# Side-chain changes in an antibody Fv designed against RidA

Target, the enamine deaminase RidA (possibly a single domain): MGIGDVAAQTEQVLKNIEATLAAAGARLEHVVKWTVYVVHGHSARAGFEVFMRYGGKRGKPPALTVVFVAALADPNFLVEIEAIAVVPEP

Starting Fv: VH: QVQLQQSGPELVRPGVSVKISCKGSGHTSNFPFSHWVRQSHVKSLEWIGVIALKTGEINYNQRFKGKATMTVDKSSSTAYLELARLTSEDSAIYYCSRSEDELFELMEYWGQGTTLTVSS VL: DIMLTQSPLSLPVSLGDQASISCRSSQGLLFPLGFNALEWYLQKPGQSPKLLIYKASERYSGVPDRFSGSGSGTDFILKISRVEAEDLGVYYCFQGLLSPYTFGGGTKLEIK

Co-folded model of the target and the binder:
Amino acid sequence: MGIGDVAAQTEQVLKNIEATLAAAGARLEHVVKWTVYVVHGHSARAGFEVFMRYGGKRGKPPALTVVFVAALADPNFLVEIEAIAVVPEP
Amino acid sequence: QVQLQQSGPELVRPGVSVKISCKGSGHTSNFPFSHWVRQSHVKSLEWIGVIALKTGEINYNQRFKGKATMTVDKSSSTAYLELARLTSEDSAIYYCSRSEDELFELMEYWGQGTTLTVSS
Amino acid sequence: DIMLTQSPLSLPVSLGDQASISCRSSQGLLFPLGFNALEWYLQKPGQSPKLLIYKASERYSGVPDRFSGSGSGTDFILKISRVEAEDLGVYYCFQGLLSPYTFGGGTKLEIK
């Protein structure tokens, strides 16, 4: 049953990524590549709106790939996001 | 050729509810998204929201929450817009539109419109 | 809410004229994938709106090449190189960047 909330899941995934980056001394602004997976038939736009709010100010946007998939490994998830960041030196 | 068929015009009194339908046929019956838009003399075009036809997921324009309820009957490829507690300000032409595009959710195909008149 | 301001409100033309319609957004419309989330629609008298331009500059399938869209940031323009009778009606810009998605107030293209 596809009653998930792409916006809510996107927000949670971005918070998780932000926490992981923080543990490595980085922030979302250090991300240089995003890959976004959305289960087919769900709105990618809801996720983009959350993504826009999380993105903050930036000069150059990171590279972004969006893929529509039949399903994710965890059937409760409608969105999965991967990030590659360049971690700054202290 | 209209591939999105909307229900006929409605003339109603204030305070009641109305439910407008939008049935897809041909290849529009398989489109993933349906929008609702209204057009009045005062505010021109207003986007009401979009519903995912296969999942029932909804993104409402916040101004229409509590006024508008979007639903879908997946088996008949029919989207519905219910409008509650009608006032004269709700008099407008209501359009459905469908999107084949999964990413941009473009309003590519439009129904013929349903005129709603709320009179005293 | 993102506001879209169109000008002019009414644009009288003679057939064959070039026409330009402006849409100004209260904020930038750049989508994360590098496209401007700005669309143009034409509503002919007595008809439903029809999509003309998306991504600010891309013509939708079947739209004649006399229509062109341009602009970035907050300022967008729709141009018609040679107006034909079938082009008469009201033109609306639309932003699909942030909910609630919004339309401009419209520009009526009409014969002098």

The site combined a loop (His40 to Ser43), the helix that followed it (including Arg45, Phe48, Glu49, Phe51, Met52 and Arg53) and hydrophobic strand residues (Leu64, Val66 and Phe68). VH covered the loop and Phe68, VL lay along the helix and reached Leu64 and Val66, and both chains met at Arg45.

Numbering is sequential along each chain. Binder residues are marked VH or VL, and unmarked residues belong to the target. All structures and binding effects here were computed, and none was measured. Each trial modified, and was compared with, the best design so far, called the incumbent.

## Trial 1: VH Glu102Arg/Glu105Thr and VL Pro32Tyr

VH Glu102 hydrogen-bonded to His40 and touched Phe68, VH Glu105 hydrogen-bonded to Ser43 and lay against Arg45, and VL Pro32 rested on Phe51 and Met52. The predicted verdict was strongly detrimental. The variant could not be placed reliably on the target. Removing two acidic hydrogen-bond partners or crowding the helix with tyrosine could each have been responsible.

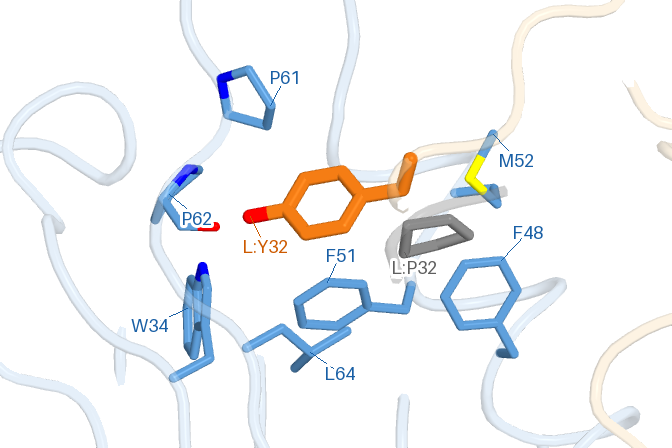
VL Pro32Tyr near target Phe48, Phe51, Met52 and Leu64, with the old side chain gray, the new one orange and target residues blue. Here and below, any dashes link polar atoms that lie close in one sampled model; the text counts only contacts that most of the models share.

## Trial 2: VL Phe31Met

VL Phe31 lay against Arg45 and Phe48. Predicted affinity was neither gained nor lost. Methionine kept only the Phe48 contact, suggesting that a flexible hydrophobic side chain sufficed here. The change was not retained.

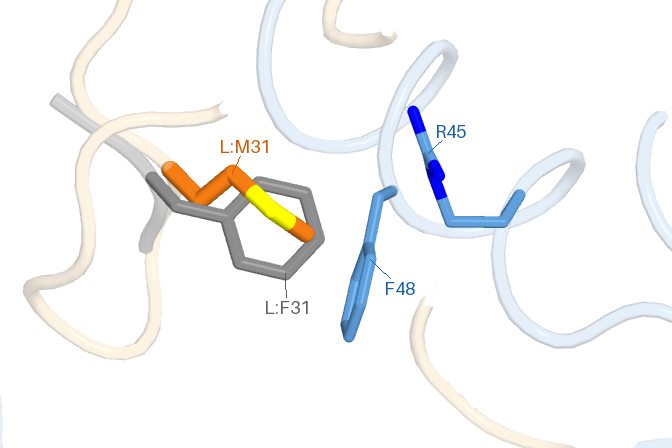
VL Phe31Met with target Arg45 and Phe48.

## Trial 3: VL Leu33Ile/Leu98Thr/Tyr101Arg

VL Leu33 touched Phe48, Leu64 and Val66, while VL Leu98 rested on Glu49 and VL Tyr101 hydrogen-bonded to it. Modelled binding was essentially flat, and the incumbent stood. Isoleucine reached only Leu64, threonine grazed Glu49 and Met52, and arginine sat near the like-charged Arg45. These poorer contacts did not explain the neutral result.

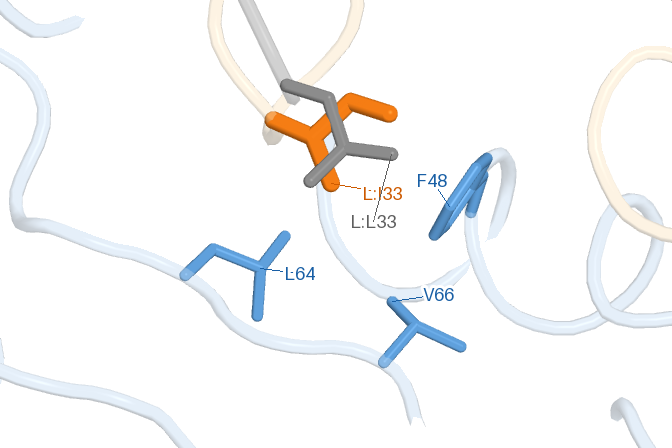
VL Leu33Ile with target Phe48, Leu64 and Val66.

## Trial 4: VH Pro32Tyr and VL Tyr101Trp

VH Pro32 had no persistent target contact, and VL Tyr101 hydrogen-bonded to Glu49. The pair was predicted to be beneficial and became the incumbent. VH Tyr32 hydrogen-bonded to His40 and covered His40 and Gly41. VL Trp101 gave up the Glu49 bond and lay against Arg45, a natural partner for an electron-rich ring. Added aromatic packing probably helped, although neither change was tested alone.

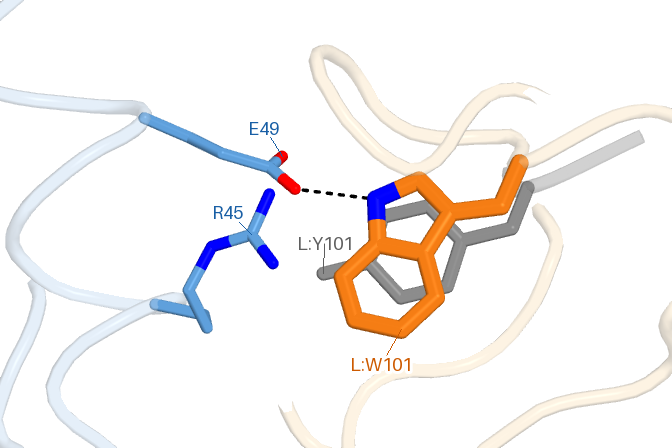
VL Tyr101Trp with target Arg45 and Glu49.

## Trial 5: VH Tyr32Trp

The newly installed VH Tyr32 contacted His40 and Gly41, with a hydrogen bond to the former. The change left predicted affinity about where it was, so tyrosine stayed. Tryptophan covered the same residues without the bond, implying that the ring mattered more than the hydroxyl.

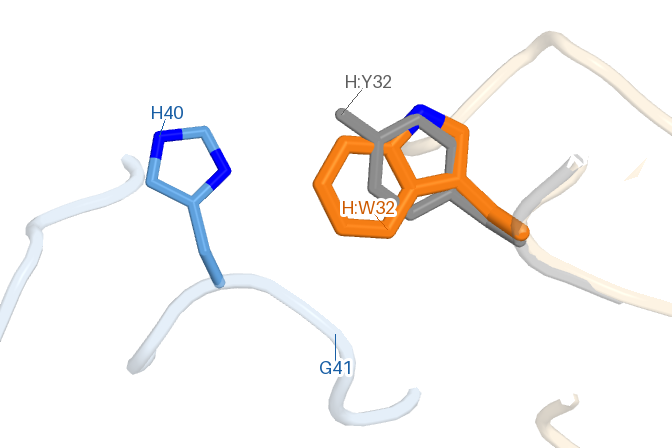
VH Tyr32Trp with target His40 and Gly41.

## Trial 6: VH Phe104Leu

VH Phe104 engaged the target through a backbone hydrogen bond to Arg45. Computed binding went up, and the change was carried forward. Leucine kept that bond, while VH Glu102 gained packing against His40 and VH Tyr32 lost its hydrogen bond there. The smaller side chain may have let CDR-H3 settle differently, but its own contacts offered no explanation.

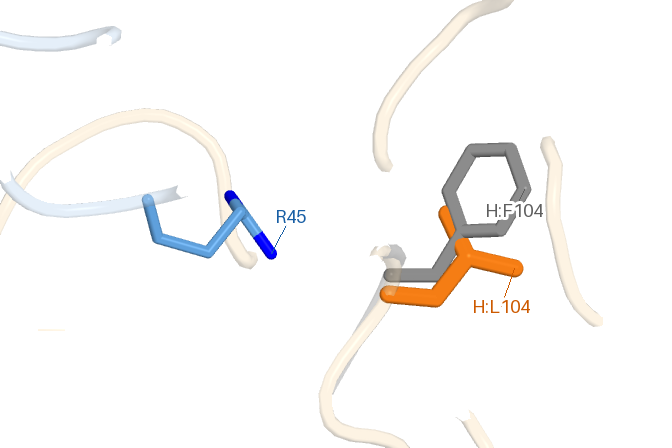
VH Phe104Leu with target Arg45.

## Trial 7: VH Tyr32Ser/Glu57Asp/Glu105Ile

VH Tyr32 covered His40 and Gly41, VH Glu57 hydrogen-bonded to His42 and the Ser43 backbone, and VH Glu105 bonded to Ser43 beside Arg45. The variant was judged highly detrimental to predicted binding. Serine made no lasting contact, the shorter aspartate held only His42, and isoleucine touched Arg45 without bonding to Ser43. The combined loss of grip on the loop was the likely cause.

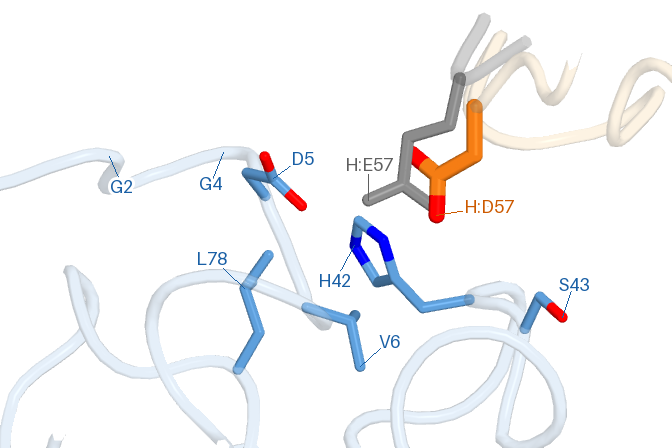
VH Glu57Asp near target Val6, His42, Ser43 and Leu78.

## Trial 8: VH Leu103Asp and VL Pro32Tyr/Leu98Lys

VH Leu103 rested on Phe68, VL Pro32 on Phe48, Phe51 and Met52, and VL Leu98 on Glu49. Much of the predicted affinity was lost. No dependable binding arrangement emerged, as in trial 1, which shared VL Pro32Tyr. That cast suspicion on the bulky tyrosine, though placing a carboxylate against Phe68 could also have been costly.

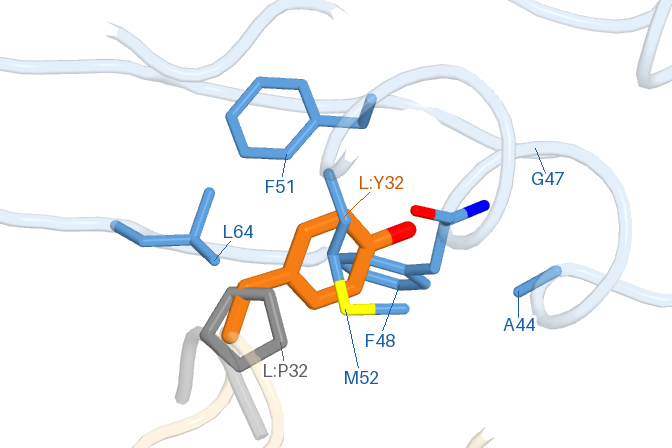
VL Pro32Tyr, overlaid on the earlier design's pose, near target Phe48, Phe51, Met52 and Leu64.

## Trial 9: VL Ser99Gly

VL Ser99 hydrogen-bonded to Glu49 through its backbone. Binding was predicted to be flat, and serine was kept. Glycine preserved the bond, and VL Leu98 picked up a contact with Met52. The serine side chain apparently contributed little.

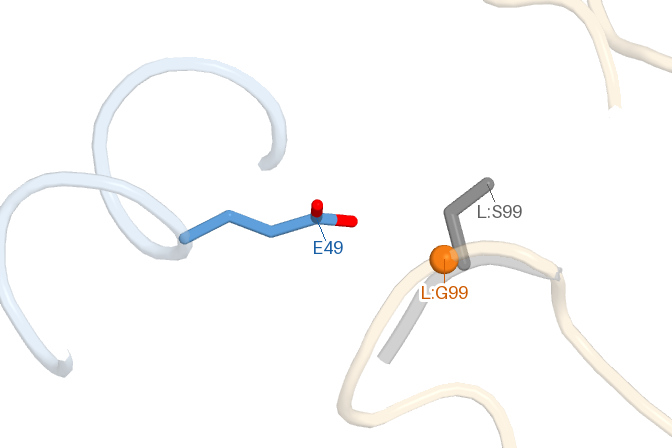
VL Ser99Gly with target Glu49.

## Trial 10: VL Leu98Phe/Ser99Thr

Both residues addressed Glu49, VL Leu98 by packing and VL Ser99 through its backbone. The pair was inconsequential in the predictions and was not adopted. Phenylalanine spread across Glu49, Met52 and Arg53, while threonine added packing and a side-chain hydrogen bond to Glu49. Why the extra contacts brought no clear gain was not evident.

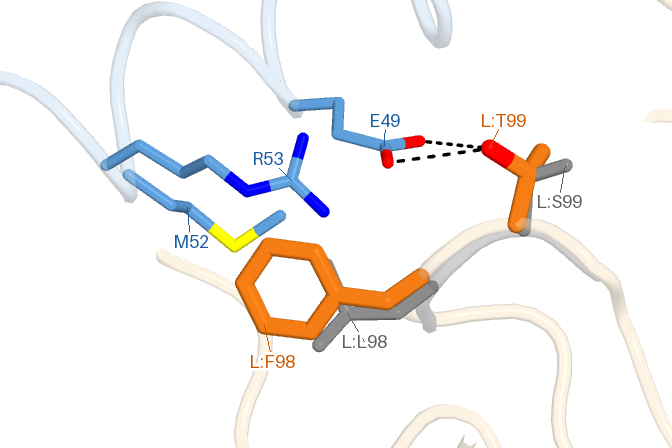
VL Leu98Phe/Ser99Thr with target Glu49, Met52 and Arg53.

## Trial 11: VH Glu57Asn/Leu103Met and VL Leu33His

VH Glu57 bonded to His42 and the Ser43 backbone, VH Leu103 touched Phe68, and VL Leu33 touched Leu64 and Val66. Modelled affinity fell sharply. Asparagine bonded to the Gly4 backbone instead, methionine shifted to Val66, and histidine retained only Leu64. VL Pro32 also traded Phe51 for Leu64. Losing loop hydrogen bonds while putting a polar ring on hydrophobic strand residues plausibly accounted for the drop.

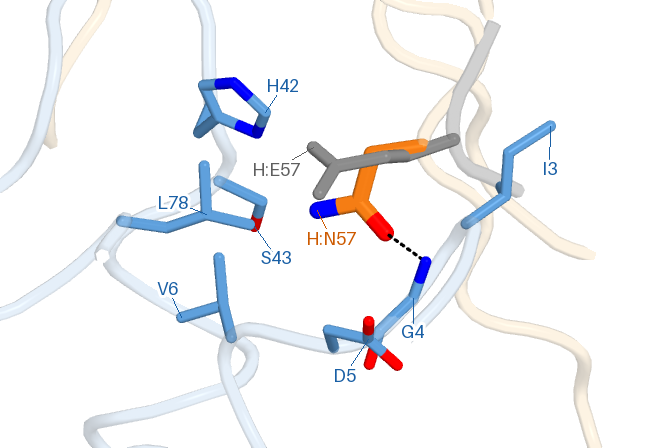
VH Glu57Asn near target Gly4, His42, Ser43 and Leu78.

## Trial 12: VL Leu33Ile/Leu98Asp

VL Leu33 lay on Leu64 and Val66, and VL Leu98 on Glu49. Predicted binding was down. Isoleucine touched Phe48 and Leu64, and aspartate brought a negative charge close to Glu49. Repulsion was the likelier culprit, because VL Leu33Ile had been tolerated in trial 3, albeit with different accompanying changes.

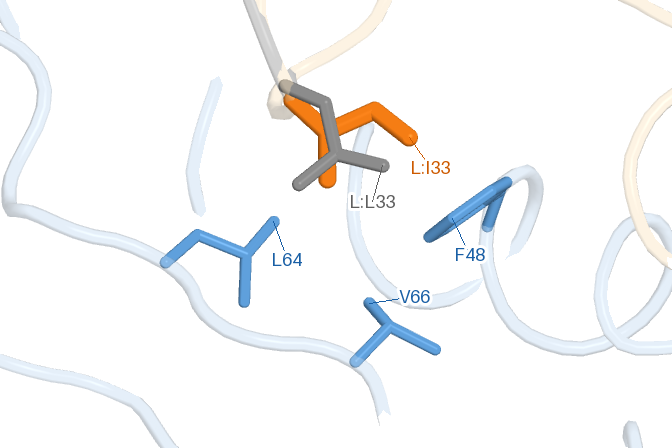
VL Leu33Ile with target Phe48, Leu64 and Val66.

## Trial 13: VH Leu103Ile

VH Leu103 sat against Phe68. The computed verdict was detrimental. Isoleucine touched both Val66 and Phe68, and VH Tyr32 regained its His40 bond, but VH Glu102 lost its packing on His40 and a hydrogen bond to the Gly41 backbone. Branching next to the main chain may have displaced this neighboring glutamate.

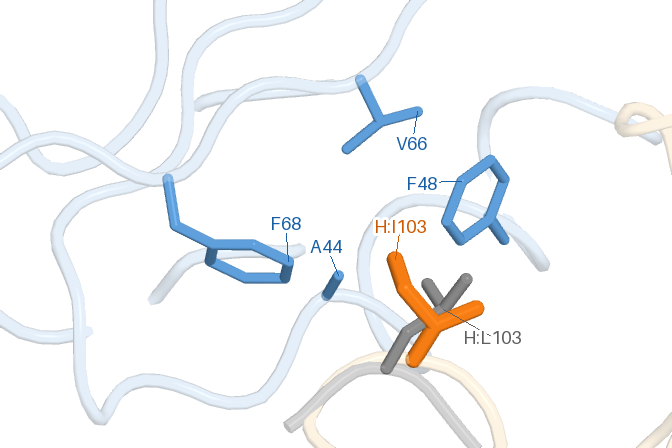
VH Leu103Ile with target Ala44, Phe48, Val66 and Phe68.

## Trial 14: VL Phe31Tyr/Pro32Ala

VL Phe31 contacted Arg45 and Phe48, and VL Pro32 spanned Phe48, Phe51 and Met52. Affinity was predicted to decline. Tyrosine kept both of the phenylalanine's partners, whereas alanine reached only Phe48. The loss of proline's packing, and perhaps its rigidity, probably outweighed a restored bond between VH Tyr32 and His40.

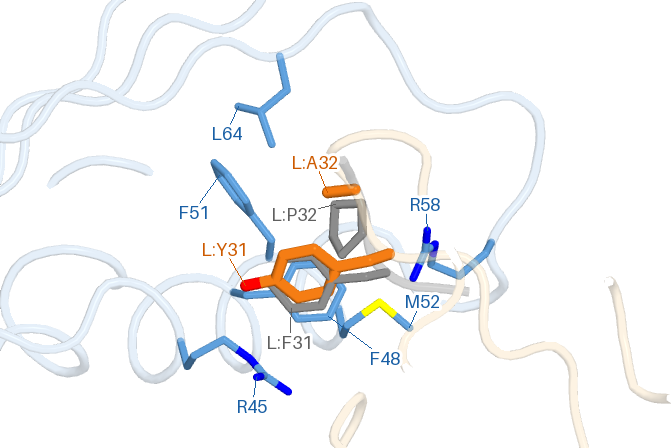
VL Phe31Tyr/Pro32Ala near target Arg45, Phe48, Phe51 and Met52.

## Trial 15: VL Pro32Ala/Leu97Glu/Ser99Arg

VL Pro32 covered Phe48, Phe51 and Met52, VL Leu97 touched Met52, and the VL Ser99 backbone bonded to Glu49. Modelled binding went down. Alanine again reached only Phe48, glutamate merely brushed Arg45 and Met52, and arginine replaced the backbone bond with a salt bridge to Glu49. The ion pair apparently could not offset weaker hydrophobic coverage of the helix.

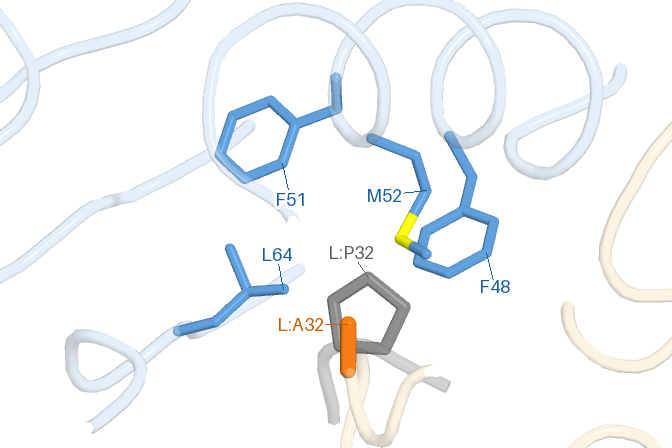
VL Pro32Ala with target Phe48, Phe51, Met52 and Leu64.

## Trial 16: VL Gly96Thr/Leu98Phe/Ser99Thr

The VL Gly96 backbone hydrogen-bonded to Arg45, while VL Leu98 and VL Ser99 engaged Glu49. The predicted effect was beneficial, and the variant became the incumbent. VL Thr96 kept the backbone bond and added a side-chain bond to Arg45, and the other two residues repeated their contacts from trial 10. Since that pair had been neutral on the same incumbent, VL Gly96Thr made the difference, probably through its extra bond. Whether it would have helped alone was not tested.

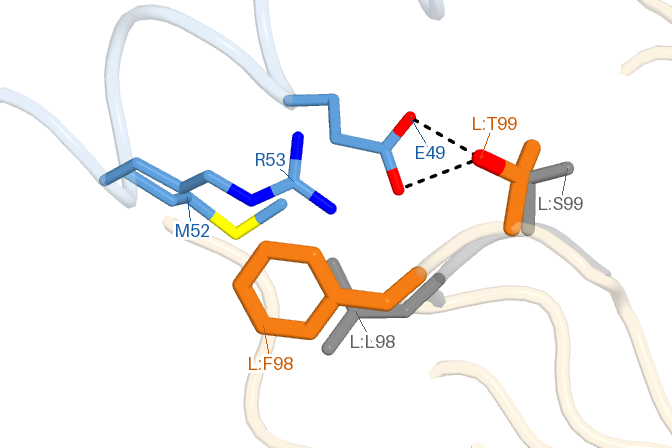
VL Leu98Phe/Ser99Thr with target Glu49, Met52 and Arg53.

## The resulting design

Best design overall: VH: QVQLQQSGPELVRPGVSVKISCKGSGHTSNFYFSHWVRQSHVKSLEWIGVIALKTGEINYNQRFKGKATMTVDKSSSTAYLELARLTSEDSAIYYCSRSEDELLELMEYWGQGTTLTVSS VL: DIMLTQSPLSLPVSLGDQASISCRSSQGLLFPLGFNALEWYLQKPGQSPKLLIYKASERYSGVPDRFSGSGSGTDFILKISRVEAEDLGVYYCFQTLFTPWTFGGGTKLEIK

This Fv carried VH Pro32Tyr/Phe104Leu and VL Gly96Thr/Leu98Phe/Ser99Thr/Tyr101Trp. It was predicted to bind far better than the starting design, with moderate confidence in the modelled interface.

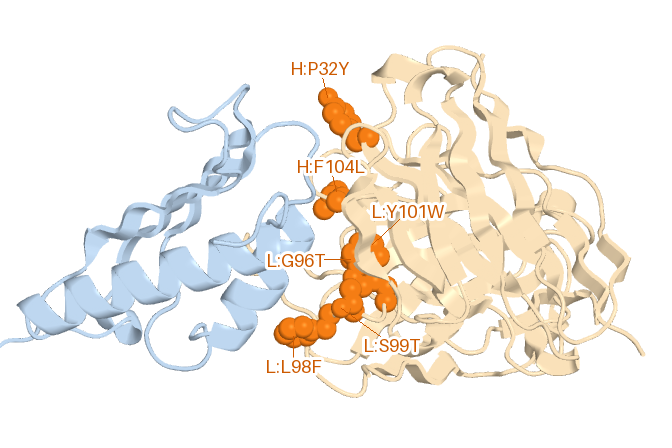
The final complex, with the target pale blue, the binder pale orange and side chains differing from the start shown as orange spheres.

## What the predictions favored

At Arg45, the predictions favored several partners together: backbone hydrogen bonds from VH 104 and VL 96, a threonine hydroxyl at VL 96, and packing from VH Glu105, VL Phe31 and VL Trp101. Leucine was preferred to phenylalanine at VH 104, and methionine was tolerated at VL 31.

On the loop from His40 to Ser43, they favored an aromatic ring at VH 32 and hydrogen-bonding glutamates at VH 57, 102 and 105, although these glutamates were only replaced alongside other changes. The hydrophobic surface was best served by proline at VL 32 and leucines at VH 103, VL 33 and VL 97. Around Glu49, VL 98 and 99 were more permissive, accepting leucine or phenylalanine and serine, glycine or threonine, respectively.

The predictions argued against isoleucine at VH 103 and, from combined changes only, against tyrosine or alanine at VL 32, an acid at VL 98, and polar or charged groups on the hydrophobic surface. Additional contacts did not by themselves improve predicted binding, particularly when established ones were given up in exchange.